Biochemist: The target is a DUF982 domain-containing protein from the Rhizobium/Agrobacterium group: MYPDLPVFIKPLEVEIDGIDQYRHAETAQDLAAMLLGGKWPKSAGGKFHTALWRSMEAIEWYVDADTARAAFVEAAHEVGMHVLPDDMAEIKKAS

The starting antibody Fv, numbered sequentially along each chain, is: VH: DVQLQESGPGLVKPSQSLSLTCTVTGYSIKSITGLNWIRQFPGNKLEWMGYIFNEEVTNYNPSLKSRISITRDTSKNQFFLQLNSVTTEDTATYYCAIPVRGGEYWGQGTLVTVSA VL: DIVLTQSPTIMSVSPGEKVTLTCSASSSGISGYIYWYQQKPGSSPKVWIYSTGKLASGVPARFSGSGSGTSYSLTISSMEAEDAASYFCLQTADSPLTFGGGTKLELK

Structure prediction before any mutation:
């Protein structure tokens, strides 16, 4: 059995705690915890399951943290959550 | 060492429900991982049936629609498959499987025959 | 659903020959999410290759995986008797997870 090690991602902040209320993530474990937590909308679709599986693959195989992060961003967008810094250009346009 | 073992009835009558248990040793199913059921038909075609991560997060193959239910009992370190309204087309070898650090563990499989 | 097509269904190969098994996908963008499984009669499938080209623990170095876009392959540089088995590809890029139909590799 391999030891449990954090699988680091390029850090992000996701608007999961309400409008303009961001939560920090820096590991694939953080991403999975948010997806599995009670704050993720029940109306989540196919991007949610892709992100969860990508995060699980990163955690269990110690690979491909960048694609887990990308899939998480798509899952967040599917349910109307902003992600920083990824969405900064879009947020600035709207202001 | 991680080991998975499927158990349940090998013979089920049409229109009844198929119920299987996967018993896991050497790994806590509370960990972040997908708890999967896969079946293999006569002729060797494989079908992913679904997974459960926790009681609120399940993902089922649309081909099984509302017939399938996957649940778990973390106190017994077991997870379960229920397939309702079976027909002879559901005759297959059923496997449980989980991804674990650097690998993927499968049970030995259990043949379930659906016959009148 | 992403459909994985493996052909041929059966392949007979002499010892020492190079083997290439193919897996064609109905959709692109699945690179890094292709698994290959080996299954011998009476046994469960075993992960052989993950992430398109990474060998699972204990897999002989004569095996390799490659591919991009919609085309993926498993290659055996020199066929051994123990390599006779069925091989399945799997994609985990999109739900539902889907397997290819398999190729049975036989020793001639």
């Amino acid at each position: 059995m391999y030891p449990d090690l954090p699988v680091f991602i390029k850090p992000l902040e996701v608007e999961i705690d309400g409008i303009d209320q961001y939560r920090h993530a820096e590991t694939a474990q953080d991403l999975a915890a948010m997806l599995l937590g009670g704050k993720w909308p029940k109306s989540a679709g196919g991007k949610f399951h892709t992100a969860l599986w990508r995060s699980m693959e990163a955690i269990e195989w110690y690979v491909d943290a960048d694609t887990a992060r990308a899939a998480f961003v798509e899952a967040a967008h599917e349910v109307g959550m902003h992600v920083l810094p990824d969405d900064m250009a879009e947020i600035k346009k709207a202001s | 060492d991680v080991q998975l073992q499927e158990s349940g009835p090998g013979l089920v009558k049409p229109s009844q429900s198929l119920s299987l248990t996967c018993t896991v040793t050497g790994y806590s199913i509370k960990s972040i991982t997908g708890l999967n059921w896969i079946r293999q038909f006569p002729g060797n075609k494989l079908e992913w049936m679904g997974y459960i991560f926790n009681e609120e997060v399940t993902n089922y193959n649309p081909s099984l629609k509302s017939r399938i239910s996957i649940t778990r009992d973390t106190s017994k370190n077991q997870f379960f498959l229920q397939l309702n309204s079976v027909t002879t087309e559901d005759t297959a070898t059923y496997y449980c499987a989980i991804p674990v650090r650097g690998g993927e563990y499968w049970g030995q499989g259990t043949l379930v025959t659906v016959s009148a | 659903d992403i459909v994985l097509t493996q052909s041929p269904t059966i392949m007979s190969v002499s010892p020492g020959e190079k083997v290439t098994l193919t897996c064609s996908a109905s959709s692109s963008g699945i690179s890094g999410y292709i698994y290959w499984y080996q299954q011998k009669p009476g046994s469960s499938p075993k992960v052989w290759i993950y992430s398109t080209g990474k060998l699972a623990s204990g897999v002989p170095a004569r095996f390799s995986g490659s591919g991009s876009g919609t085309s993926y392959s498993l290659t055996i540089s020199s066929m051994e008797a123990e390599d006779a088995a069925s091989y399945f590809c799997l994609q985990t890029a999109d739900s539902p997870l889907t397997f290819g139909g398999g190729t049975k590799l036989e020793l001639k």

Structural biologist: All the structures and binding effects here are computed, not measured.

Biochemist: What happens in the first trial, heavy-chain Y51R with light-chain T92I and L97E?

Structural biologist: The original residues all lie against target Trp53, with Tyr51 hydrogen-bonding to target His49 and Thr92 to target Glu57. Predicted affinity is lower. No reliable pose emerges, but charges probably suit the tryptophan's surroundings poorly.

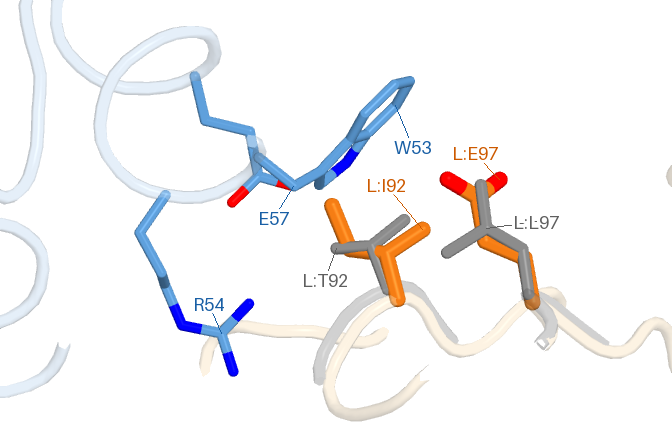
Light-chain T92I and L97E are overlaid on the earlier pose near target Trp53 and Glu57, with old side chains gray, new ones orange and target residues blue. In every panel, a dashed line is a polar contact in that particular model; the text goes by what most predictions agree on, which may be fewer bonds.

Biochemist: And heavy-chain I32Y with F53L?

Structural biologist: Ile32 touches target Ala32 and Leu36, while Phe53 covers target Leu36, Leu52 and Met56. The variant is predicted to bind more weakly. Its placement is uncertain, though the new shapes may fit this hydrophobic patch less well.

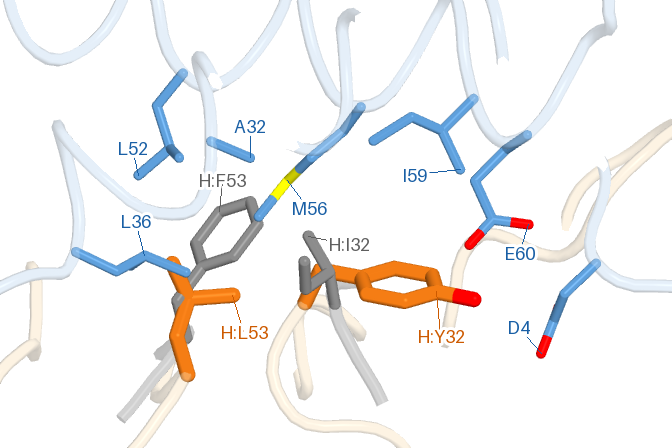
Heavy-chain I32Y and F53L appear with target Ala32, Leu36, Leu52 and Met56.

Biochemist: What about light-chain S95V?

Structural biologist: Ser95 has no stable partner. The predicted effect is strongly positive, making this the best design so far. Valine rests against target His49, plausibly shielding its ring. Neighboring contacts shift too: heavy-chain Tyr51 packs against that histidine, and light-chain Thr92 trades its bond to target Glu57 for a backbone bond to His49.

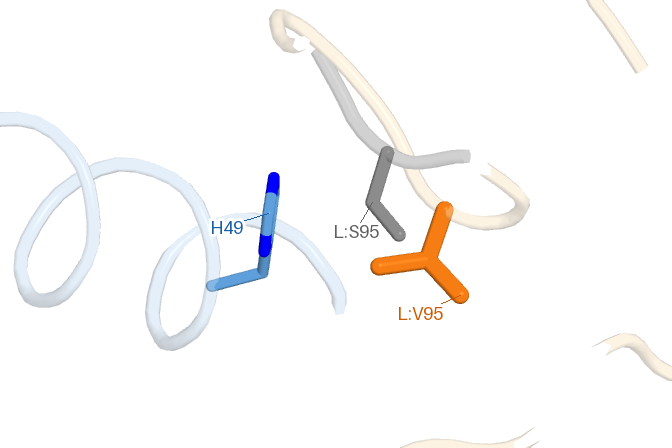
Light-chain S95V is shown beside target His49.

Biochemist: Building on that, heavy-chain Y27H?

Structural biologist: Tyr27 only grazes target Glu60. Predicted affinity is about the same, so tyrosine stays. Histidine finds no lasting contact, suggesting a peripheral position.

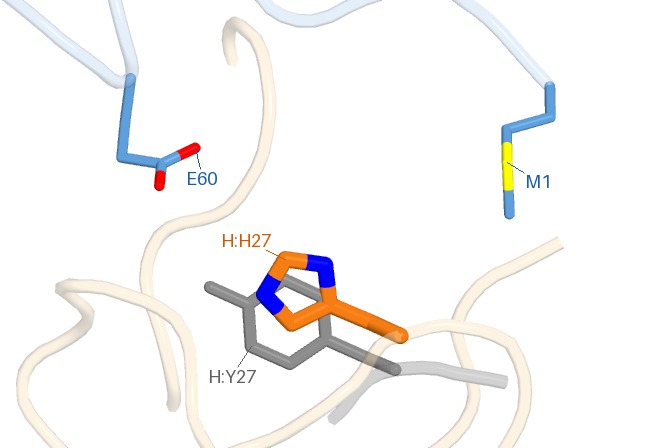
Heavy-chain Y27H appears with target Met1 and Glu60.

Biochemist: What does heavy-chain Y51F do?

Structural biologist: Tyr51 lies against target His49 and Trp53, hydrogen-bonding to the histidine. Predicted affinity is far lower. Phenylalanine keeps the packing but loses the bond, which points to the hydroxyl as important.

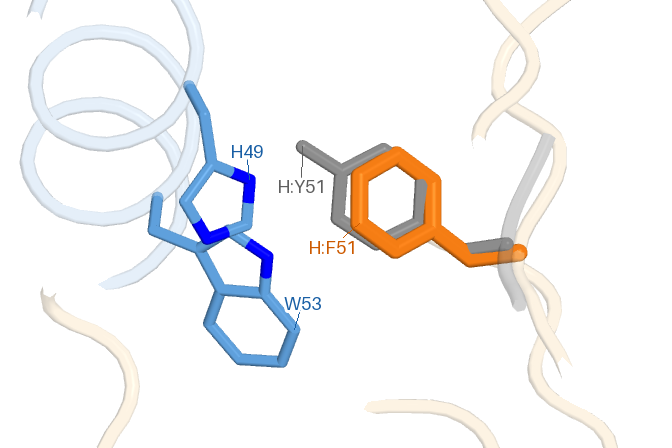
Heavy-chain Y51F is drawn with target His49 and Trp53.

Biochemist: And heavy-chain Y51N with R101L?

Structural biologist: Tyr51 has those same contacts, and Arg101's backbone bonds to target Glu60. The predicted effect is strongly negative. Asn51 scarcely reaches target Trp53, while Leu101 leans on target Glu60. Losing tyrosine's bond could again matter, but neither substitution is isolated.

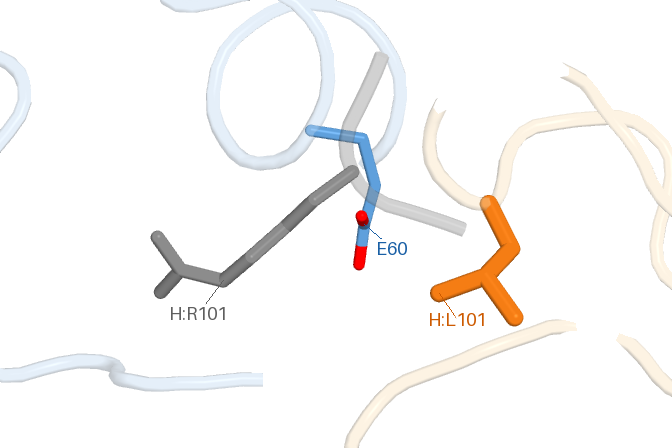
Heavy-chain R101L appears near target Glu60, with the old binder overlaid on the new pose.

Biochemist: How about heavy-chain F53W with light-chain Y50I?

Structural biologist: Phe53 covers the hydrophobic patch, and framework Tyr50 meets target Trp61. Predicted binding is essentially unchanged, so the pair is not adopted. Both replacements keep those contacts, and the patch seems to have room for a larger aromatic.

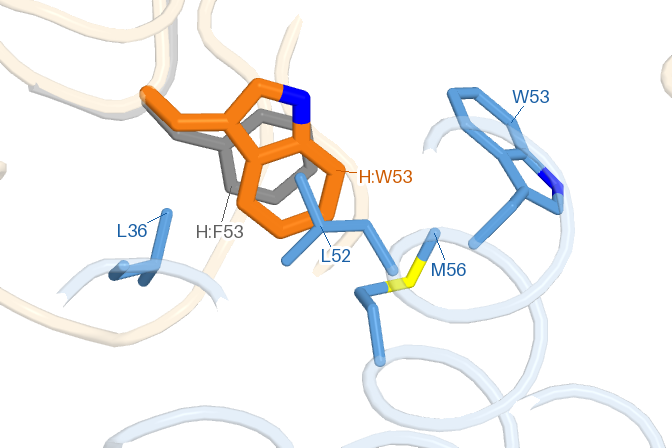
Heavy-chain F53W is shown with target Leu36, Leu52 and Met56.

Biochemist: Suppose light-chain Y50I comes with light-chain D94S instead?

Structural biologist: Tyr50 meets target Trp61, and Asp94 brushes target His49. This pair is predicted to bind more tightly and joins the best design so far. Ile50 and Ser94 touch the same partners, so the contacts don't explain the gain.

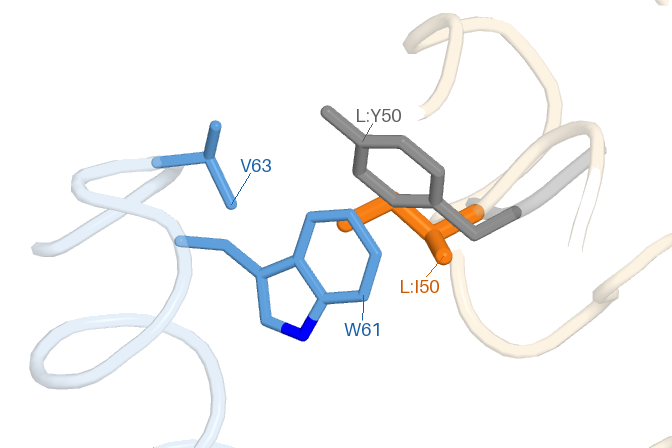
Light-chain Y50I appears with target Trp61 and Val63.

Biochemist: What of heavy-chain V57I with light-chain T92A?

Structural biologist: Val57 touches target Leu36 and Phe48. Thr92 touches target Trp53 and bonds through its backbone to target His49. Predicted affinity is lower, although all these contacts persist, leaving the cause unclear.

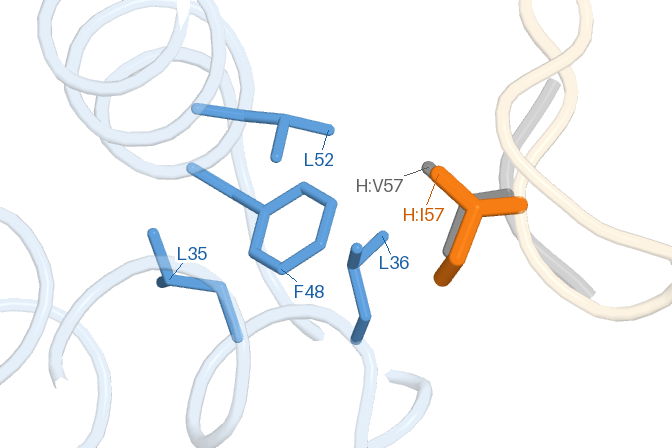
Heavy-chain V57I is drawn with target Leu36, Phe48 and Leu52.

Biochemist: And heavy-chain F53I alone?

Structural biologist: Phe53 sits on target Leu36, Leu52 and Met56. The variant is predicted to bind much more weakly. Isoleucine reaches the same residues, but heavy-chain Asn54 loses its bond to the backbone of target Leu36. A branched side chain may be a poor replacement for a broad ring.

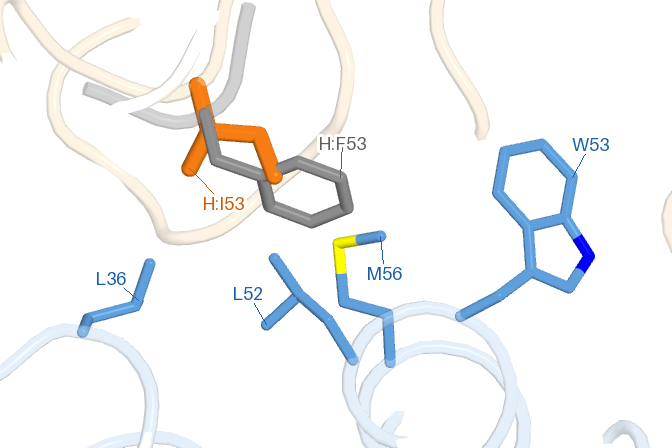
Heavy-chain F53I appears with target Leu36, Leu52 and Met56.

Biochemist: What about light-chain Y33F with the reversions I50Y and V95S?

Structural biologist: Tyr33 contacts target Thr50 and Arg54, Ile50 target Trp61, and Val95 target His49. The predicted effect is negative. Phe33 loses target Thr50, Tyr50 only skims the tryptophan, and Ser95 still meets the histidine. Undoing the earlier valine gain probably contributes.

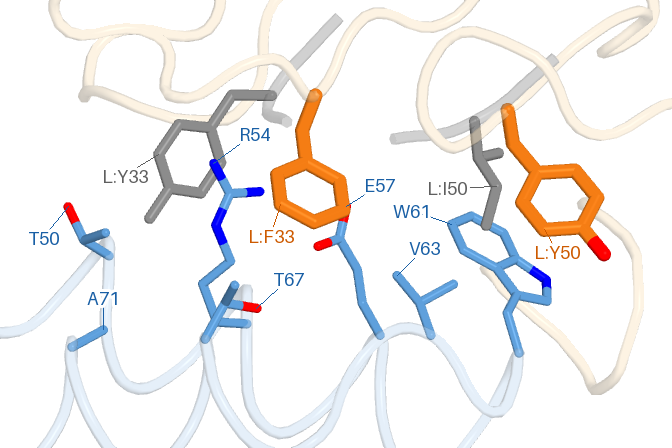
Light-chain Y33F and I50Y are shown with target Thr50, Arg54 and Trp61.

Biochemist: How do light-chain G32F, Y33T and S94E fare?

Structural biologist: Gly32's backbone bonds to target Arg54, Tyr33 contacts target Thr50 and Arg54, and Ser94 brushes target His49. Predicted affinity hardly moves, and none is kept. The backbone bond and threonine contact disappear, perhaps offset by a new bond from light-chain Lys54 to target Trp61's backbone.

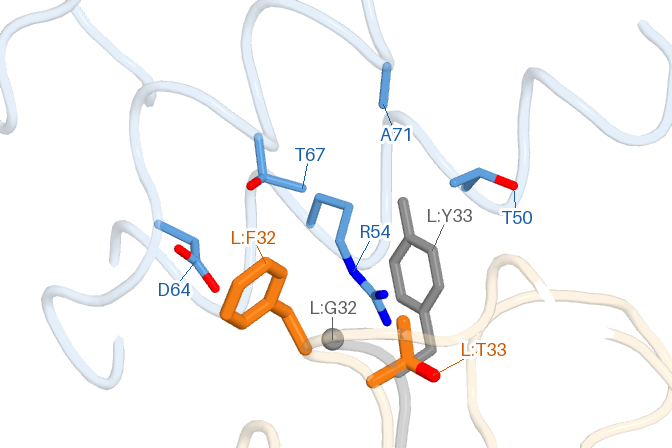
Light-chain G32F and Y33T appear with target Thr50 and Arg54.

Biochemist: And heavy-chain Y27H and S31R with light-chain A93Y?

Structural biologist: Tyr27 now hydrogen-bonds to target Glu60, Ser31 has no consistent partner, and Ala93 grazes target His49 and Thr50. Predicted affinity is higher, so all three enter the best design so far. His27 loses contact, but Arg31 forms a salt bridge with target Asp4. Tyr93 hydrogen-bonds to target Lys47 and meets target Thr50 through packing and a backbone bond. Either new attachment could account for the gain.

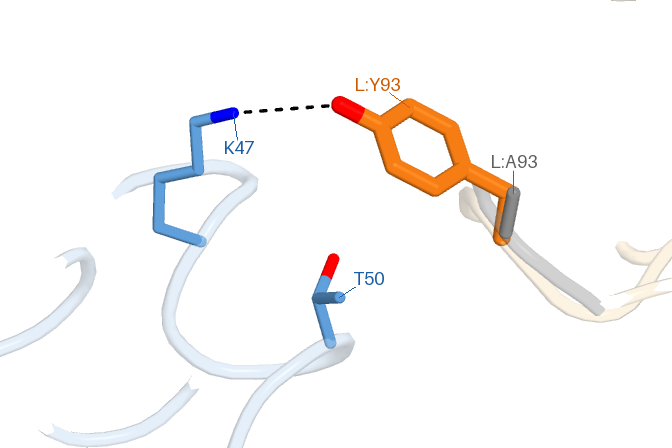
Light-chain A93Y is drawn with target Lys47 and Thr50.

Biochemist: From there, heavy-chain F53G with light-chain Y93L?

Structural biologist: Phe53 covers the hydrophobic patch, and Tyr93 holds target Lys47 and Thr50. The predicted effect is strongly negative. There is no trustworthy pose, but glycine presumably leaves a cavity, and leucine lacks tyrosine's hydroxyl.

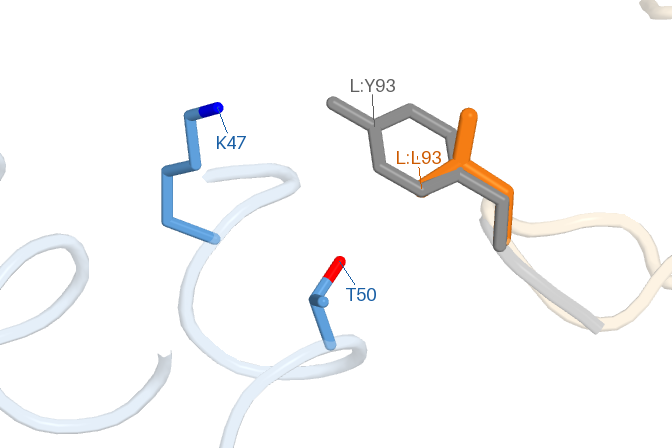
Light-chain Y93L appears with target Lys47 and Thr50.

Biochemist: What about heavy-chain P99S and R101L with light-chain Y33F?

Structural biologist: Pro99 touches target Met56 and Tyr62. Arg101 lies along target Met1, Glu60 and Trp61, bonding to Glu60 and the Ile59 backbone. Tyr33 bonds to target Arg54. This variant is predicted to bind more weakly. Ser99 shifts to target Trp53, and neither Leu101 nor Phe33 keeps those hydrogen bonds, so several losses may add up.

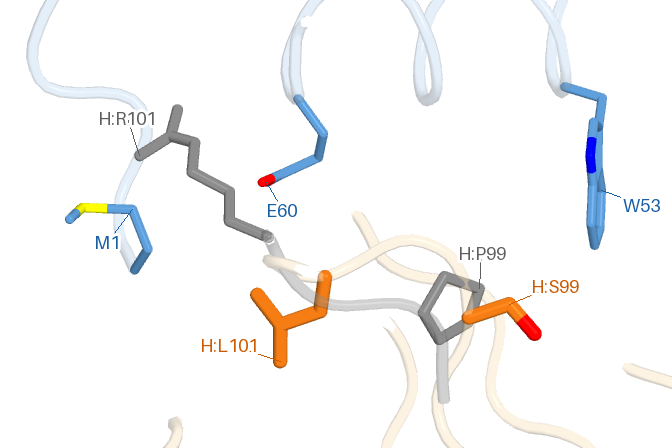
Heavy-chain R101L and P99S appear near target Met1, Trp53 and Glu60, with the old binder overlaid on the new pose.

Biochemist: And heavy-chain V57L with V100L?

Structural biologist: Val57 touches target Leu36 and Phe48, and Val100's backbone bonds to target Tyr62. Predicted affinity is lower. The leucines preserve these contacts, and Leu57 adds target Leu52, but light-chain Tyr93 loses its bond to target Thr50. Extra bulk may nudge the interface out of register.

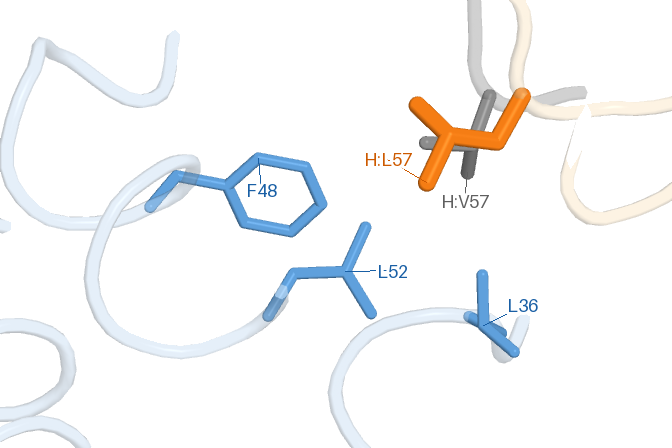
Heavy-chain V57L is shown with target Leu36, Phe48 and Leu52.

Biochemist: What does light-chain L97F do?

Structural biologist: Leu97 rests against target Trp53. The variant is predicted to bind far more weakly. Phe97 keeps that contact, but heavy-chain Tyr51 no longer packs against target His49, nor heavy-chain Phe53 against target Leu36. The larger ring probably crowds its neighbors.

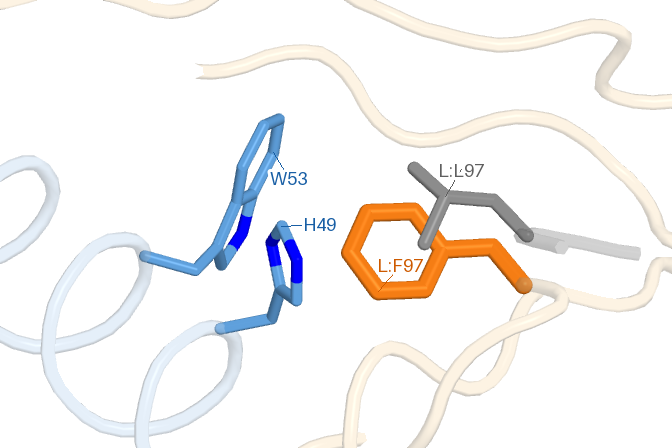
Light-chain L97F appears with target His49 and Trp53.

Biochemist: Which design is best overall?

Structural biologist: The one carrying heavy-chain Y27H and S31R with light-chain Y50I, A93Y, D94S and S95V. Its interface is confidently modelled, and it is predicted to bind far more tightly than the start: VH: DVQLQESGPGLVKPSQSLSLTCTVTGHSIKRITGLNWIRQFPGNKLEWMGYIFNEEVTNYNPSLKSRISITRDTSKNQFFLQLNSVTTEDTATYYCAIPVRGGEYWGQGTLVTVSA VL: DIVLTQSPTIMSVSPGEKVTLTCSASSSGISGYIYWYQQKPGSSPKVWIISTGKLASGVPARFSGSGSGTSYSLTISSMEAEDAASYFCLQTYSVPLTFGGGTKLELK

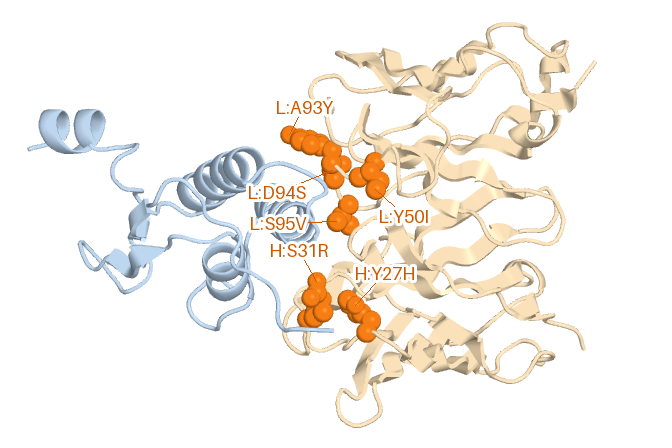
The final complex shows the target in pale blue, the binder in pale orange and the substituted side chains as orange spheres.

Biochemist: So what does this target want from a binder?

Structural biologist: The predictions favor a snug, uncharged fit around target His49 and Trp53: tyrosine with its hydroxyl at heavy-chain 51, valine at light-chain 95 and leucine at light-chain 97. The target's hydrophobic patch around Leu36, Leu52 and Met56 favors an aromatic at heavy-chain 53, flanked by heavy-chain Ile32 and Val57.

Polar partners also appear useful, though that evidence comes from combined substitutions: heavy-chain Arg31 for target Asp4, heavy-chain Arg101 for the target Ile59 backbone, and light-chain Tyr93 for target Lys47. The predictions argue against losing the hydroxyl at heavy-chain 51, removing the ring at heavy-chain 53 or adding one at light-chain 97. More tentatively, they disfavor enlarging heavy-chain Val57 or placing charges against target Trp53.